The target was 6,7-dimethyl-8-ribityllumazine synthase from bacteria.

Target sequence: MQPTAINSKSHANERIAFIQASWHKDIVDQSRKGFLAEITRLGYSENDIDLFEVGGAFEIPLHAKLLANTGRYAGIVAAGLVVDGGIYRHEFVAQSVISGLMQVQLETQVPVFSVVLTPHHFHAGEEHHKFFFEHFVHKGEEAARTCADTLAKVRQLHHLAAPQKAAG

Starting minibinder sequence: MRKIRNEADAEAVLQEMYAMLDEKGVDYQPSFYHTQPSVVDLAEQAIDALYDNGIIDEEEVAKYLAAFAEYLKNR

All structures and outcomes were computed rather than measured, with each effect judged by comparing predicted interfaces.

The first step made the binder changes D52L, L72D and R75E. D52, in helix 2, had hydrogen-bonded to target H120. L72, in helix 3, had nestled among target F131, E134, H135 and H138, while the terminal R75 had rested against H138. Predicted binding of the variant showed a loss relative to the starting design, which remained the incumbent, the best design so far. D72 made only a hydrogen bond to target H138, E75 had no stable partner, and L52 touched target H120 without bonding to it. Replacing a well-surrounded leucine with a short, charged side chain was a likely cost, although the three changes were not tested separately.

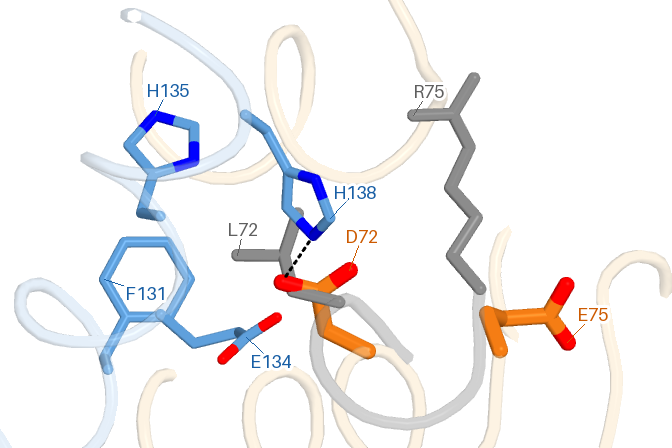
L72D and R75E are shown with old side chains in gray, new ones in orange, and target F131, E134, H135 and H138 in blue. These views use one predicted model apiece and draw its polar contacts as dashes; the text follows the consensus of the predictions, so the two can differ.

The second step, Q36T, changed a binder loop residue that had only grazed target E142. With threonine there, affinity was expected to hold roughly steady, and the change was not kept. T36 made no lasting contact, suggesting that neither side chain contributed much in this version of the loop.

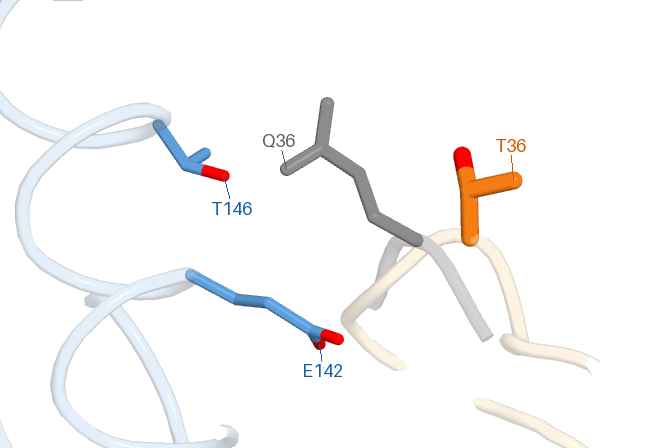
Q36T is shown with target E142 and T146.

The third step paired Y33H with A62D. Binder Y33, in the same loop, had lacked a stable contact, and A62, in helix 3, had lain against target E127. With these changes, the binder was predicted to hold the target more firmly, and it became the incumbent. H33 now reached target I98, while D62 stayed against E127. The new loop contact seemed the likelier source of the gain, since an aspartate beside a glutamate offered no obvious advantage, but neither change was tested alone.

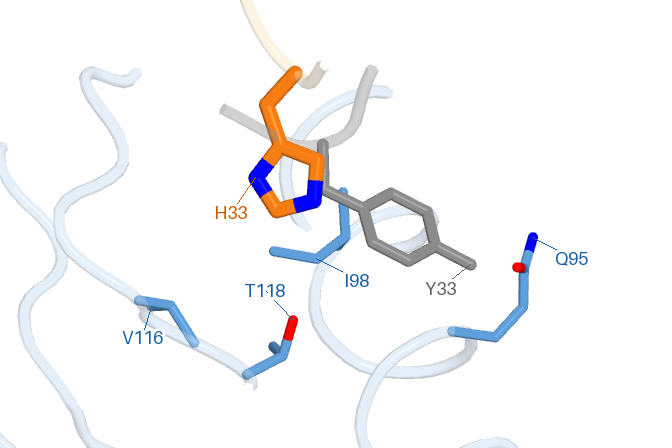
Y33H is shown with target Q95, I98, V116 and T118.

The fourth step combined D52Y, F68W and A69E. In the incumbent, D52 had brushed target H120, while in helix 3 F68 had met target F131 and A69 had met both K130 and F131. Predicted binding moved downward, and the changes were discarded. Y52 had no steady partner, whereas W68 and E69 kept their predecessors' neighbors. Binder D48 traded close contact with target H121 for new hydrogen bonds, and T35 reached target T146. Extra bulk or charge beside the nonpolar F131 ring may have fitted poorly, but the contacts gave no clear cause.

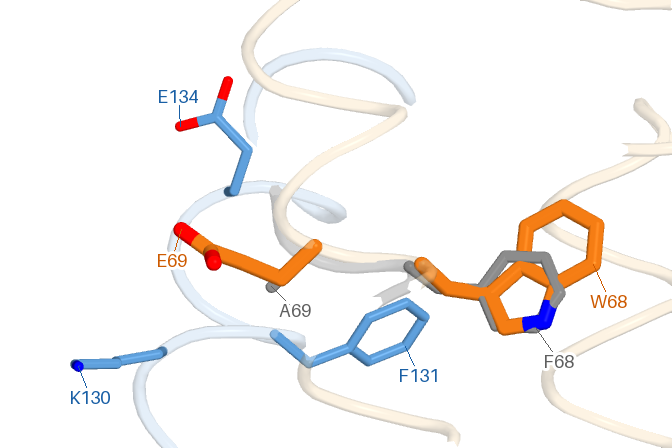
A69E and F68W are shown with target K130, F131 and E134.

The fifth step evaluated D62P and A69V, at binder positions that had touched target E127 and the K130/F131 pair, respectively. The result was modelled as a looser binder than the incumbent and was set aside. Both new residues kept those neighbors. Elsewhere, binder D48 and E58 lost interactions with target H121, although D52 gained a hydrogen bond to H120. Proline lacks the backbone hydrogen that helps hold a helix together, so distortion of helix 3 was a plausible cause, and valine's own effect remained unknown.

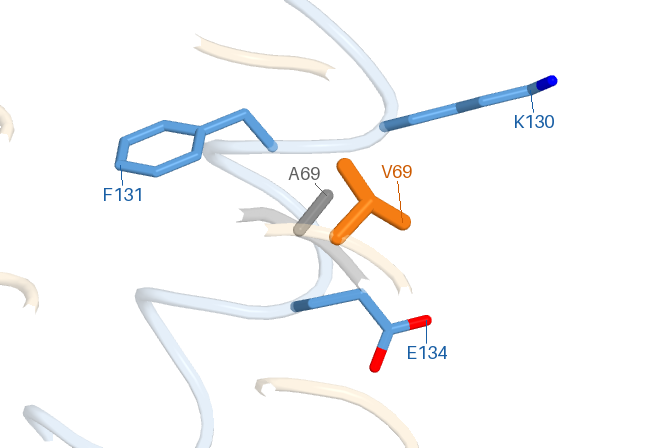
A69V is shown with target K130, F131 and E134.

The sixth step introduced V40Y and K73H. Binder V40, in helix 2, had fitted against target F131 and H135, and K73, in helix 3, against E134. The pair yielded a binder predicted to grip far less firmly than the incumbent, and it was rejected. Y40 only skimmed the residues that valine had engaged, and binder L72 lost its backbone hydrogen bond to target H138. Binder D62 also sat close to the like charge of target E127. Because H73 kept its contact with E134 and added a hydrogen bond, suspicion fell mainly on tyrosine being too large for the valine's place.

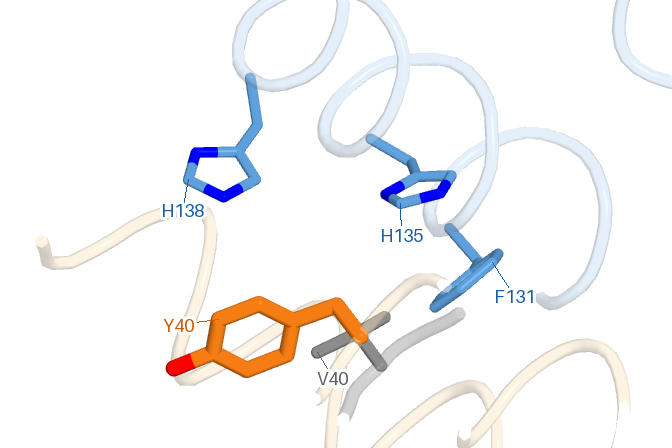
V40Y is shown with target F131, H135 and H138.

The seventh step made D52E, D62S and L72I. Binder D52 had lightly touched target H120, D62 had adjoined E127, and L72 had sat among F131, E134, H135 and H138. The computed result was a large loss of binding, so the incumbent stood. All three replacements kept the same neighbors, but I72 lacked leucine's backbone hydrogen bond to target H138. Binder D48 also lost its snug fit against target H120 and H121, and K73 approached the similarly charged target K130. Isoleucine branches nearer the backbone than leucine and may have shifted how the helix sat, although the other changes could have contributed.

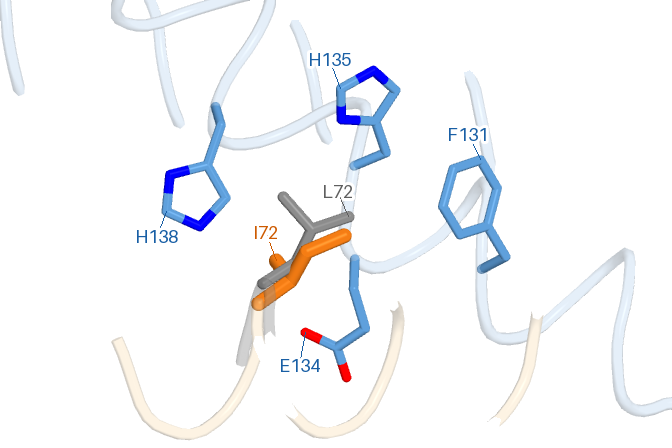
L72I is shown with target F131, E134, H135 and H138.

The eighth step, Y51T, replaced a ring in binder helix 2 that had leaned on target H121. Affinity was predicted to stay about level, and tyrosine was retained. T51 still touched H121, and binder D52 gained hydrogen bonds to target H120 and H121 as E58 lost its bond to H121. The ring appeared dispensable, perhaps because nearby polar contacts could rearrange.

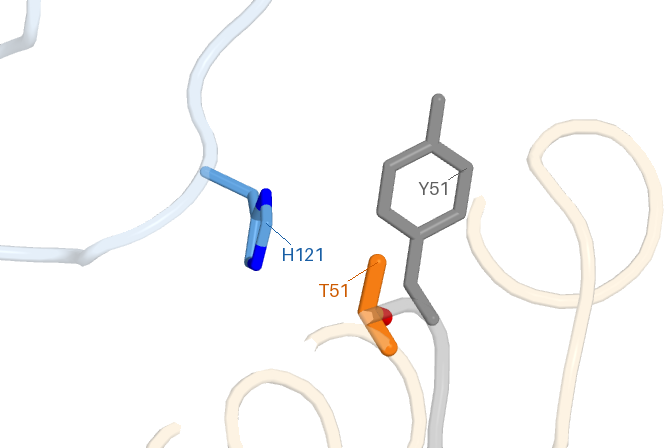
Y51T is shown with target H121.

The ninth step joined E58S and D62E in helix 3. Binder E58 had hydrogen-bonded to target H121, H123 and H128, and D62 had contacted E127. With both changes, the modelled binder held the target less firmly, and neither was kept. S58 made no stable contact, E62 remained against target E127, and binder H34 picked up target F113. Serine was probably too short to reach the histidines, though a longer acid beside E127 might also have cost something.

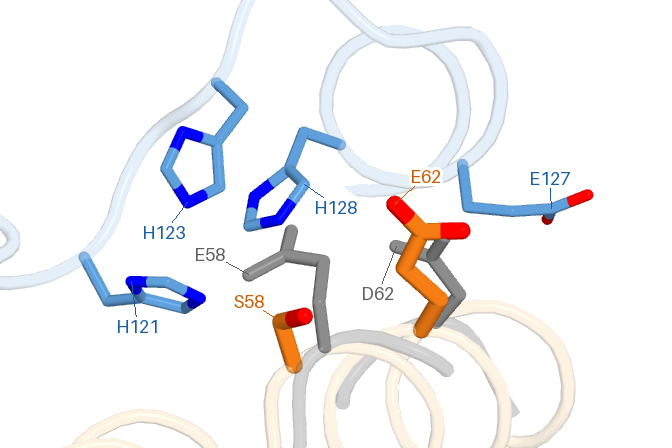
D62E and E58S are shown with target H121, H123, E127 and H128.

The tenth step tested A69T alone, where the binder's alanine had touched target K130 and F131. The direction of predicted binding was upward, and this variant became the incumbent. T69 had the same partners, so no new contact explained the gain. A modestly larger, uncharged side chain may have filled the space better. The similarly shaped valine had appeared in a losing variant, but only alongside a proline that could have masked a benefit.

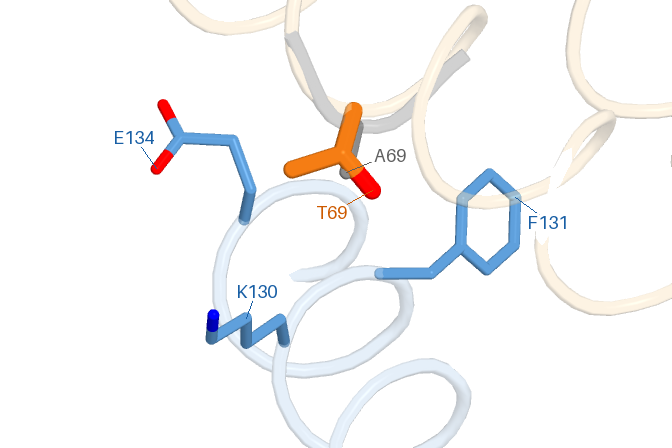
A69T is shown with target K130, F131 and E134.

The eleventh step altered the binder loop with H34Q, Q36T and P37V. H34 had contacted target M102, while Q36 and P37 had no steady partners. The resulting design was a tighter binder in the prediction and replaced the incumbent. Q34 lay against target L117, T36 hydrogen-bonded to K139 and E142, and V37 just reached K139. The unchanged binder H33 gained contact with target A94, a backbone hydrogen bond to S114 and a hydrogen bond to T118. Since Q36T alone had been neutral earlier, its new bonds probably depended on the surrounding loop, which removing the rigid proline may have allowed to settle differently.

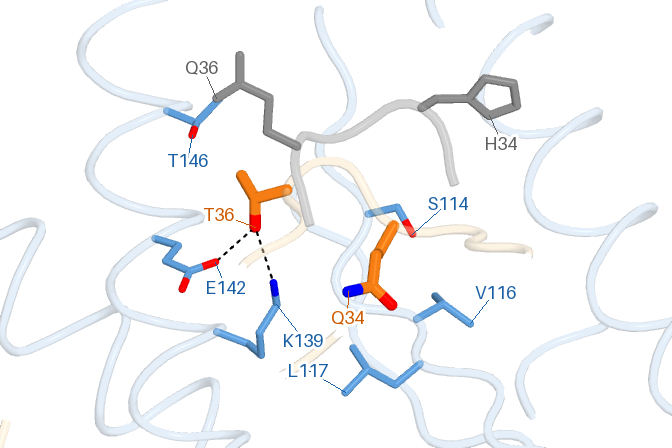
H34Q and Q36T are shown with target S114, V116, L117, K139, E142 and T146, with the old binder overlaid on the new pose.

The twelfth step, A66K, changed a helix 3 residue that had made only glancing contact with target E127. It yielded a binder expected to grip about as firmly as the incumbent and was not adopted. K66 lay more fully against E127 but formed no salt bridge, which may explain why the opposite charges brought no clear benefit.

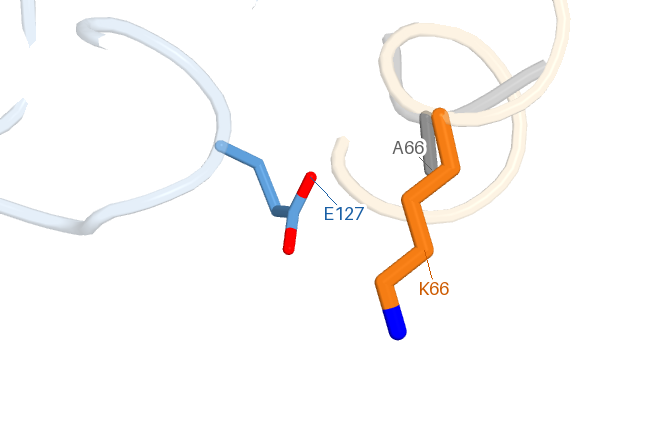
A66K is shown with target E127.

The thirteenth step was E58D. By this stage, binder E58 had been resting against target H123 without its earlier hydrogen bonds. Computed binding was on a par with the incumbent, which kept its glutamate. The shorter D58 scarcely reached H123, suggesting that close contact there mattered little, at least while the acidic group remained.

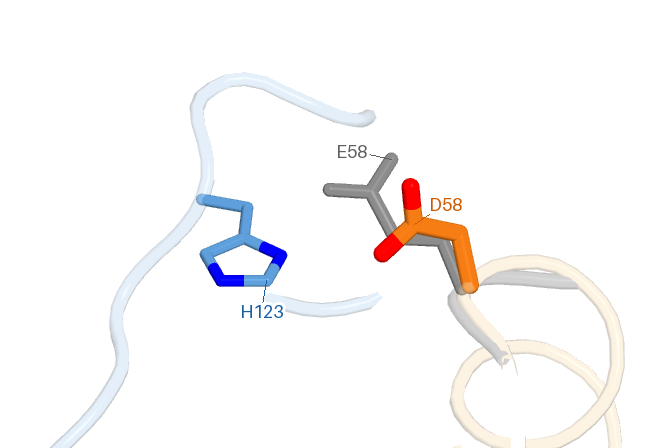
E58D is shown with target H123.

The fourteenth step combined D48Y and V61L. Binder D48, in helix 2, had fitted against target H120 and H121 and hydrogen-bonded to the H120 backbone, while V61, in helix 3, had grazed H128. Affinity was predicted to fall with these changes, and they were dropped. Y48 touched target H121 and hydrogen-bonded to H128 but gave up H120, and binder Y51 lost its contact with H121. L61 remained peripheral. The bulky ring probably could not replace the compact aspartate's hold on the target backbone, though its effect was not isolated.

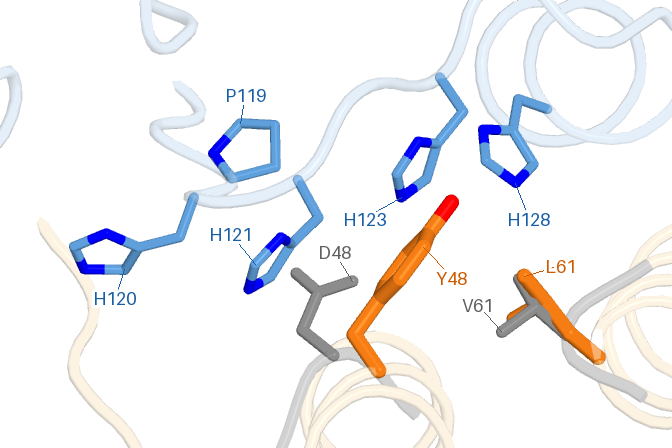
D48Y and V61L are shown with target P119, H120, H121, H123 and H128.

The fifteenth step made H33Y, Q34H and T36P in the loop. Binder H33 had engaged target A94, I98, S114 and T118, Q34 had touched L117, and T36 had hydrogen-bonded to K139 and E142. With these changes, the binder was predicted to hold the target less firmly, and the incumbent stayed. Y33 lacked the hydrogen bond to target T118, P36 lacked threonine's side-chain bonds, and binder T35 lost its contact with target F113 and a bond to the S114 backbone. These losses apparently outweighed the gains, which included wider contacts for H34 and its hydrogen bond to target K139.

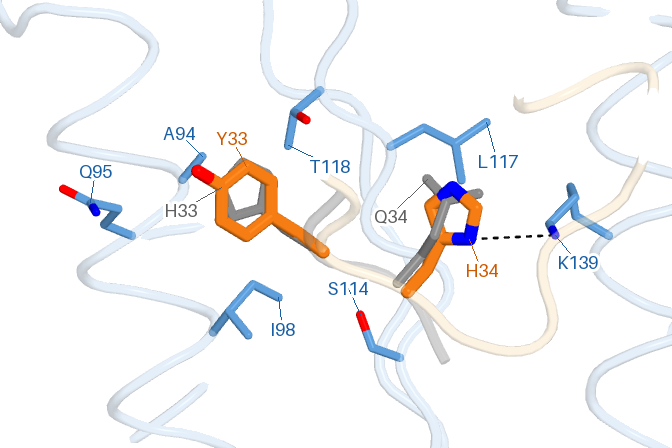
H33Y and Q34H are shown with target A94, Q95, I98, S114, L117, T118 and K139.

The best design overall came from the eleventh step and carried Y33H, H34Q, Q36T, P37V, A62D and A69T. Its predicted binding was far better than that of the starting design, and its interface was modelled with confidence.

Final sequence: MRKIRNEADAEAVLQEMYAMLDEKGVDYQPSFHQTTVSVVDLAEQAIDALYDNGIIDEEEVDKYLAAFTEYLKNR

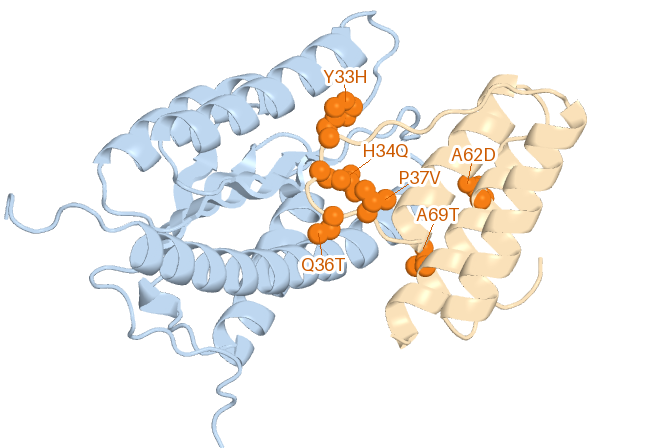
The final complex is shown with the target in pale blue, the binder in pale orange, and side chains that differ from the start as orange spheres.

Taken together, the predictions favored a binder that surrounded target F131 with nonpolar side chains at V40, L65, F68 and L72, with the modest, uncharged T69 alongside. Only A69T earned its gain in isolation. Around this core, the favored design kept a salt bridge from binder D41 to target K139, a compact acid at position 48 bonded to the target H120 backbone, and an acid of either length at 58 near target H123. Its loop extended the interface through polar side chains, with H33 against target I98 and T118, Q34 against L117, T35 paired with the strand at S114, and T36 bonded to K139 and E142. Binder positions 51 and 66 tolerated the changes tried. Judging from steps with several changes, the predictions disfavored bulky rings at 40 and 48, aspartate or isoleucine at 72, serine at 58, and proline at 36 or 62.